Researcher: The target is a bacterial PEBP family protein.

Target sequence: MKPSARHFAQRLAGAFLAASLPFAAAAGSFKAEVWADNWFSLHVGERFVGEDSVPITTERSFNSETLRFDADYPLVLNFTIKDFKQNDTGLEYIGSARQQIGDGGFIMQVTDTATQKVVAVSDSAVKCEVIHKAPLVPSCVSSSDPSVASCGATISEEPANWKAAGFDTSAWDNATVYSAADIGAKQGYFDVTWDPAARLIWTSDLKADNTLLCKLTVNAP

Starting binder: MEGLTPEEKQEVNFEKLERQLDFLKGRVAKLVKLLRQGKAGTPEADEAIELVEDQIENIIELLKEM

Predicted starting complex, target first:
Amino acid sequence: MKPSARHFAQRLAGAFLAASLPFAAAAGSFKAEVWADNWFSLHVGERFVGEDSVPITTERSFNSETLRFDADYPLVLNFTIKDFKQNDTGLEYIGSARQQIGDGGFIMQVTDTATQKVVAVSDSAVKCEVIHKAPLVPSCVSSSDPSVASCGATISEEPANWKAAGFDTSAWDNATVYSAADIGAKQGYFDVTWDPAARLIWTSDLKADNTLLCKLTVNAP
Amino acid sequence: MEGLTPEEKQEVNFEKLERQLDFLKGRVAKLVKLLRQGKAGTPEADEAIELVEDQIENIIELLKEM
Repeated sequence: MKPSARHFAQRLAGAFLAASLPFAAAAGSFKAEVWADNWFSLHVGERFVGEDSVPITTERSFNSETLRFDADYPLVLNFTIKDFKQNDTGLEYIGSARQQIGDGGFIMQVTDTATQKVVAVSDSAVKCEVIHKAPLVPSCVSSSDPSVASCGATISEEPANWKAAGFDTSAWDNATVYSAADIGAKQGYFDVTWDPAARLIWTSDLKADNTLLCKLTVNAP
Repeated sequence: MEGLTPEEKQEVNFEKLERQLDFLKGRVAKLVKLLRQGKAGTPEADEAIELVEDQIENIIELLKEM
């Protein structure tokens, strides 16, 4: 039985007329290993590949995920990445002594499973757009009754067709690289053997930038 | 999961549950290893117990949404 949520690429490029045809792009088999603080989804092009198995309803999501997919190059990797927040103030533990602005964090690598070579990593080449930023007023973290009005938020819709191969990311920022200590990498981060080139990333604002759209296009080696 | 049919969403949720069960299995195995080493009651074993509890809670939350 094939799971209906799995996406696949044809294992064989289409058969064409005559032996003089150029090769068709061969479908590859890939493994994505991902750690996010706190949640992510992955589309390859427009196709849903998978998402964090723990929903973004808790600050406890620090698992790593392994997702498998078939695709042709170029791989258009589209990540939606979320830091936990209780509401649009961007805060967590609201109303308690632990009330705070949480930190983000993200790392991934994609391995071609036929060759066992890593073909994509998170690093400063990844382009990211922030679609949820809060609090705009950091001092609202000290409020006994924080509100979106007092904290401020910038919330944007996803750009139209942002997952498309031809989408222009020139206006998006390059990701910022962080150390494991700066991110506070924990739990599932340590369950993966990360390629030396794979880096922990976020935007330049670990605290206020809560929802990111991040893109990376991977050409055939 | 936007754009998926209800059947596709259900299949994704079963796949998520399977991954979370694997997480639990790994955490329990680590705890059992510590206990076999005679480390019951140590801070290391207490932390391993917390991680098992957290993963059980994650599974319960997923089941409630299915």

Modeller: All structures and binding outcomes here come from computed models of the complex, not from measurements.

Researcher: Binder Glu8, in helix 1, only grazes target Ser4 and Ala5. Is p.Glu8Trp expected to increase affinity?

Modeller: No, a large decrease is expected. The variant cannot be placed reliably on the target, and such faint original contacts don't explain why.

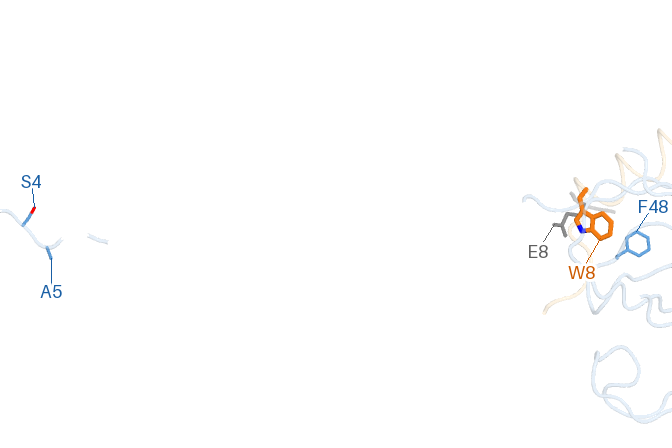
Binder p.Glu8Trp near target Ser4, Ala5 and Phe48, with the old side chain gray, the new one orange and target residues blue. Dashes in these pictures mark polar contacts in a single prediction; the text follows the consensus of the predictions, so the two can differ.

Researcher: Binder Lys16, in helix 1, rests against target Ser53 and forms a salt bridge with Glu51. True or false: p.Lys16Gln weakens predicted binding.

Modeller: True, and greatly. No dependable complex emerges. Glutamine can hydrogen-bond but is neutral, so the positive charge facing Glu51 probably matters.

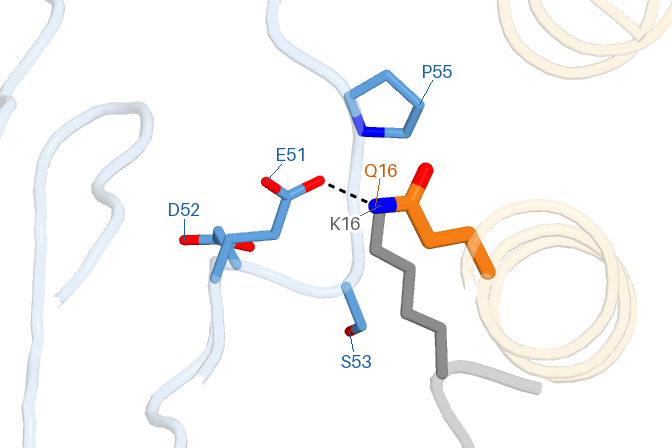
Binder p.Lys16Gln with target Glu51, Asp52 and Ser53.

Researcher: Binder Glu7, in helix 1, has no lasting target contact. Is predicted binding stronger or weaker with p.Glu7Asp?

Modeller: Neither; about equal. Aspartate keeps the charge and likewise makes no consistent contact. The starting design remains the template for further mutations.

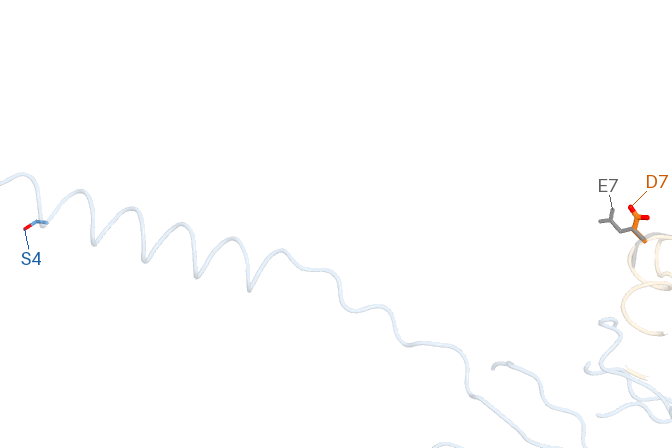
Binder p.Glu7Asp near target Ser4.

Researcher: Binder Arg19, in helix 1, hydrogen-bonds to the target's Glu51 backbone, touches Ser53 and pairs with Glu65. Is p.Arg19Tyr harmful or helpful?

Modeller: Very harmful, by prediction, leaving the binder's placement uncertain. Tyrosine presumably cannot replace a long, charged side chain that reaches both a backbone and a carboxylate.

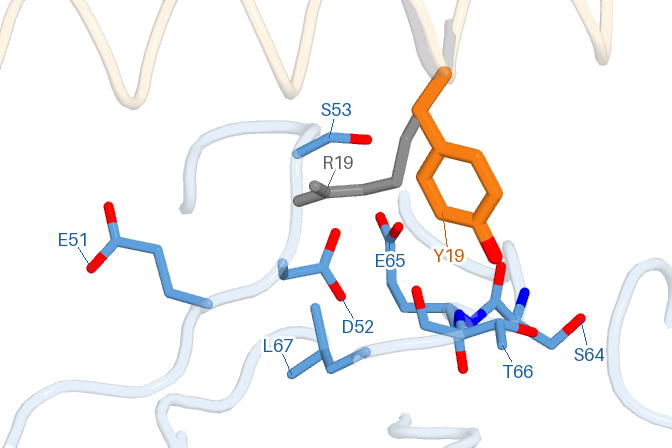
Binder p.Arg19Tyr, overlaid on the template's pose, with target Glu51, Ser53 and Glu65.

Researcher: Binder Gln20, in helix 1, lies against target Ser53 and Val54, hydrogen-bonding to the Ser53 backbone. After p.Gln20Tyr, is binding more or less avid?

Modeller: Far less avid, the prediction suggests, with no trustworthy docking. A rigid ring may fit poorly where the slim amide meets this loop.

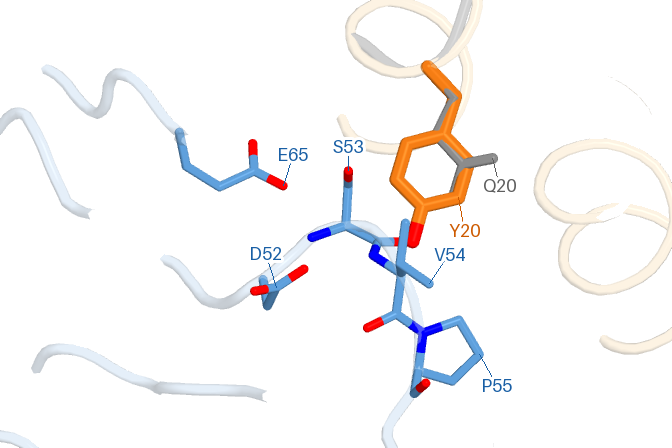
Binder p.Gln20Tyr, overlaid on the template's pose, with target Ser53 and Val54.

Researcher: Binder Leu62, in helix 2, doesn't consistently reach the target. Can I order p.Leu62Trp without worrying about losing binding?

Modeller: No, predicted binding drops. Tryptophan does hydrogen-bond to the target's Ser53 backbone and lean on Pro55, but binder Glu2 now sits near target Glu158. That repulsion might outweigh the added contacts.

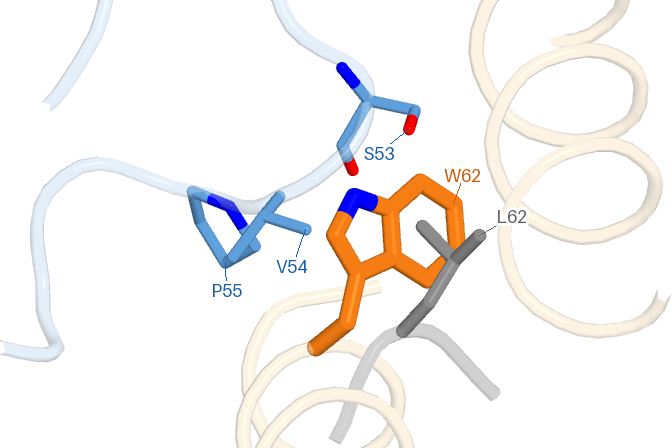
Binder p.Leu62Trp with target Ser53, Val54 and Pro55.

Researcher: Binder Asn58, in helix 2, nestles against target Val54. Is p.Asn58Glu expected to raise affinity?

Modeller: No, a steep fall is expected, and the complex becomes uncertain. A longer, charged side chain is probably ill suited beside the nonpolar valine.

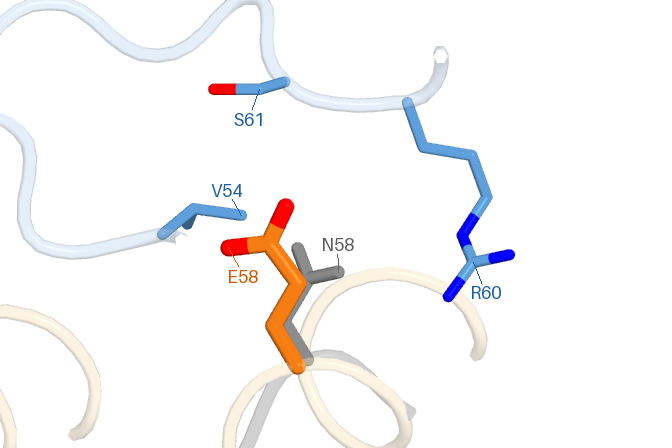
Binder p.Asn58Glu, overlaid on the template's pose, with target Val54, Arg60 and Ser61.

Researcher: Binder Gly26, in helix 1, makes no regular target contact. True or false: with p.Gly26Lys, predicted binding falls below the template's.

Modeller: False; it improves, and this becomes the template. Lysine only brushes target Asp191. Charge attraction may help, as may replacing a glycine, which tends to destabilize helices.

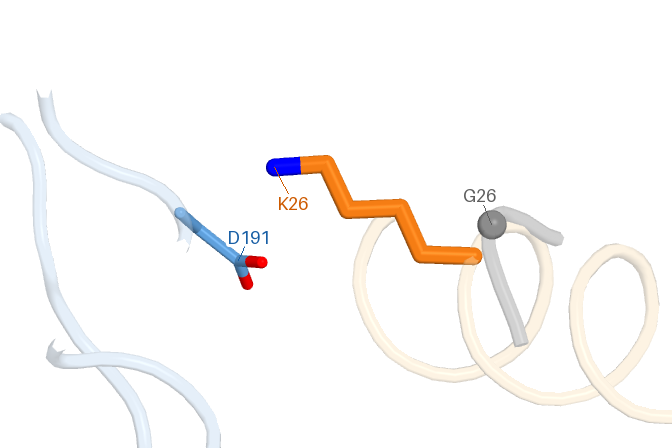
Binder p.Gly26Lys near target Asp191.

Researcher: Binder Asp54, in helix 2, sits against target Arg60 in a salt bridge. Stronger or weaker with p.Asp54Asn?

Modeller: Much weaker in the prediction, with no convincing binding mode. Asparagine has nearly the same shape, which points to the negative charge as the feature that counts.

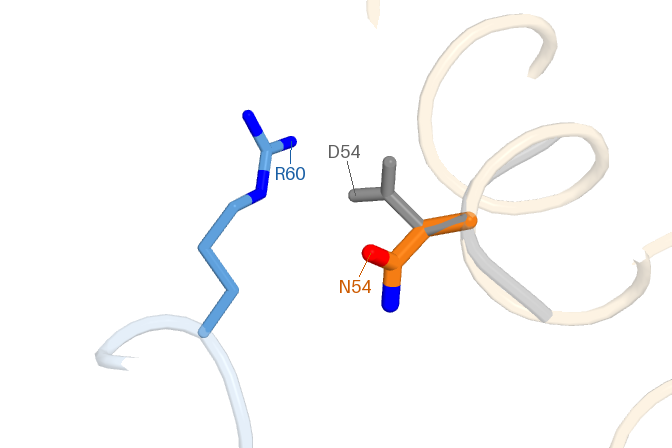
Binder p.Asp54Asn, overlaid on the template's pose, with target Arg60.

Researcher: In this template, binder Gln20 still hydrogen-bonds to the target's Ser53 backbone. Does p.Gln20Tyr harm or help here?

Modeller: It is predicted to harm badly. Again the binder finds no reliable position, consistent with this spot needing the amide's fit and hydrogen bond.

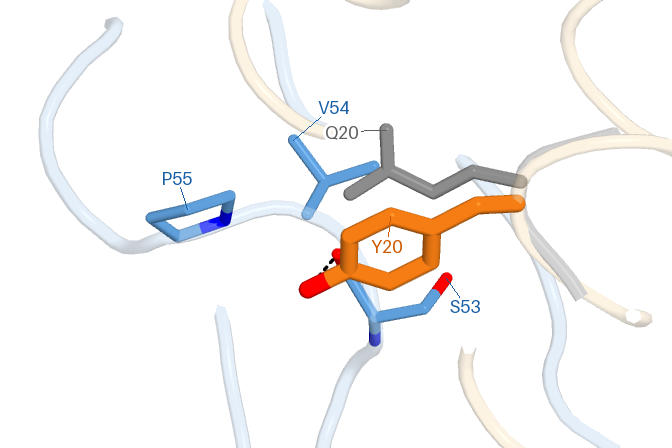
Binder p.Gln20Tyr with target Ser53, Val54 and Pro55.

Researcher: Binder Lys26 just skims target Asp191. Does the binder hold on more or less avidly after p.Lys26Arg?

Modeller: Apparently neither; predicted binding looks unchanged. Arginine forms a salt bridge with Asp191 to no clear benefit, so that pairing seems to add little. Lysine stays.

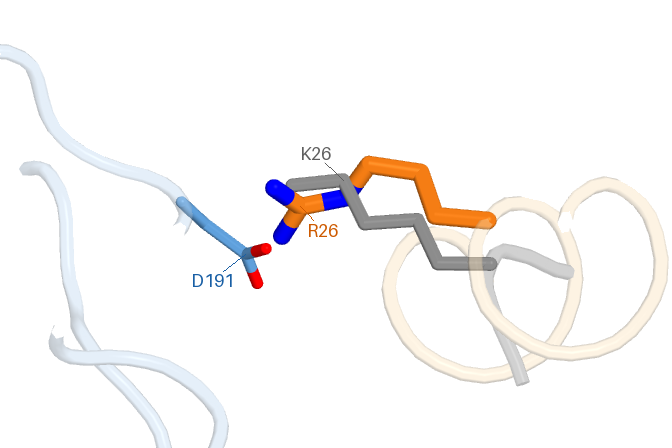
Binder p.Lys26Arg with target Asp191.

Researcher: Binder Arg27, in helix 1, now has only glancing contact with target Gln187. Can I order p.Arg27Lys without risking binding?

Modeller: Going by the prediction, yes: binding should improve, and the template takes this mutation. Lysine hydrogen-bonds to target Asn63. The charge is the same, so its smaller tip probably fits this polar site better.

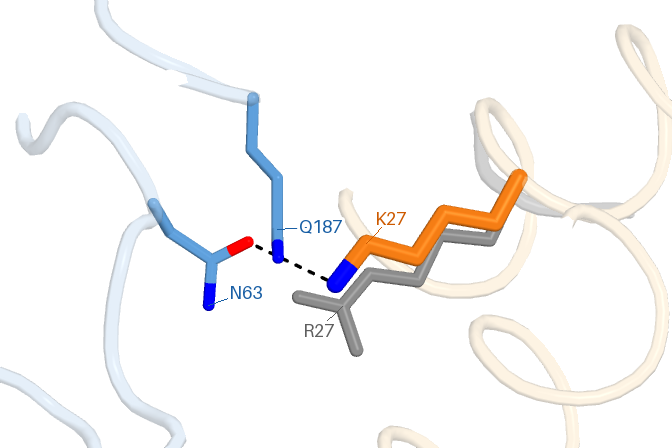
Binder p.Arg27Lys with target Asn63 and Gln187.

Researcher: Binder Lys16 retains its salt bridge to target Glu51 and its contact with Ser53. Is p.Lys16Gln expected to increase this template's affinity?

Modeller: No, a large decrease is expected again, without a credible complex. The gains elsewhere apparently cannot make up for losing this charge pair.

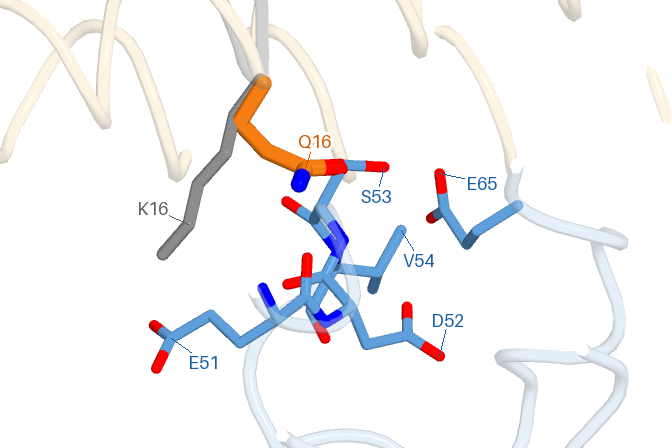
Binder p.Lys16Gln, overlaid on the template's pose, with target Glu51 and Ser53.

Researcher: Binder Leu51, in helix 2, leans on target Gln187. True or false: p.Leu51Asp lowers predicted binding.

Modeller: False; it rises, giving a new template. Aspartate keeps the contact and hydrogen-bonds to Gln187. Binder Lys27 and Asp54 also gain hydrogen bonds to Gln187, and binder Glu57 to target Thr58, though binder Val12 leaves target Phe48. This polar network likely suits the glutamine's amide better than leucine does.

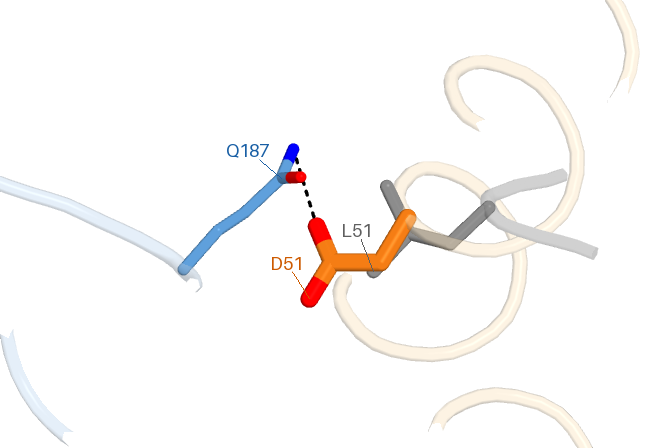
Binder p.Leu51Asp with target Gln187.

Researcher: Binder Arg19 still engages the target's Glu51 backbone, Ser53 and Glu65. Stronger or weaker with p.Arg19Phe?

Modeller: Far weaker, as modelled. Phenylalanine merely grazes target Glu65 and Thr66, offering neither salt bridge nor hydrogen bond. As with tyrosine, a ring seems a poor substitute on this acidic surface.

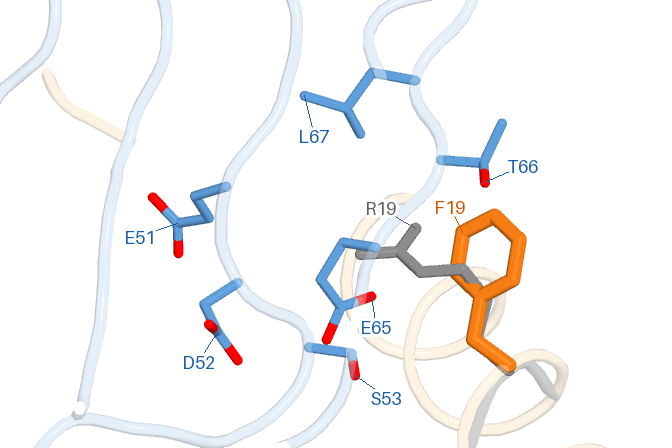
Binder p.Arg19Phe with target Glu51, Glu65 and Thr66.

Researcher: Binder Asp54 now pairs with target Arg60 and hydrogen-bonds to Gln187. Is p.Asp54Pro harmful or helpful?

Modeller: Very harmful, by prediction. Proline touches target Thr58 and the binder shifts. Binder Asp51 takes over Arg60, and Gln20 and Phe23 meet target Val54. But binder Arg19 loses its bond to the Glu51 backbone, Phe23 leaves Glu65, and Lys27 releases Asn63. As with asparagine, the missing charge is a likely cause, and proline may also distort the helix.

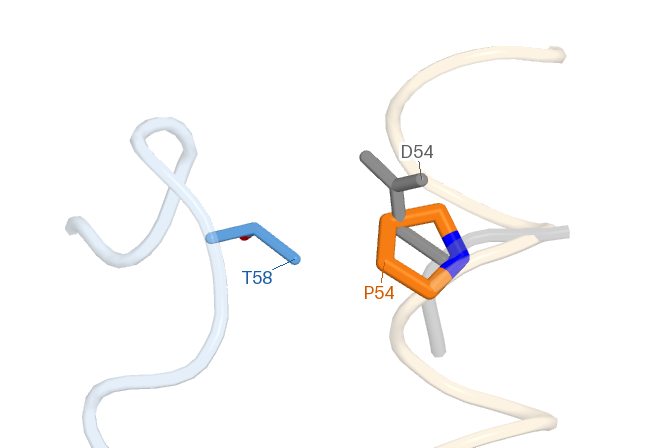
Binder p.Asp54Pro with target Thr58, the template binder overlaid on the variant's pose.

Researcher: Which design comes out best overall?

Modeller: The one carrying p.Gly26Lys/p.Arg27Lys/p.Leu51Asp. It is predicted to bind far better than the start, with a confidently modelled interface.

Final binder: MEGLTPEEKQEVNFEKLERQLDFLKKKVAKLVKLLRQGKAGTPEADEAIEDVEDQIENIIELLKEM

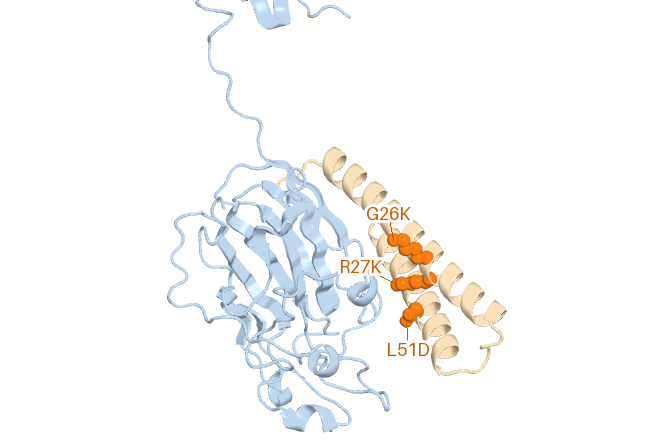
The final complex, with the target pale blue, the binder pale orange and side chains differing from the start as orange spheres.

Researcher: What does this target want from a binder?

Modeller: The predictions favor matched charges and well-fitting polar groups. On binder helix 1, that means positive Lys16 and Arg19 facing target Glu51 and Glu65, Gln20's amide at the Ser53 backbone, and Lys27 reaching Asn63 and Gln187. Position 26 does better with lysine or arginine than glycine.

On helix 2, they favor negative Asp54 against target Arg60, Asp51 hydrogen-bonding to Gln187, and neutral Asn58 beside Val54. Binder Met1 and Leu4 also cover target Phe48, and Phe23 lies over Asn63 and Glu65, though no trial tests them.

The predictions argue against neutralizing binder positions 16, 19 or 54, putting glutamate at 58, or introducing the aromatic rings tried at 8, 19, 20 and 62, even where a ring adds contacts.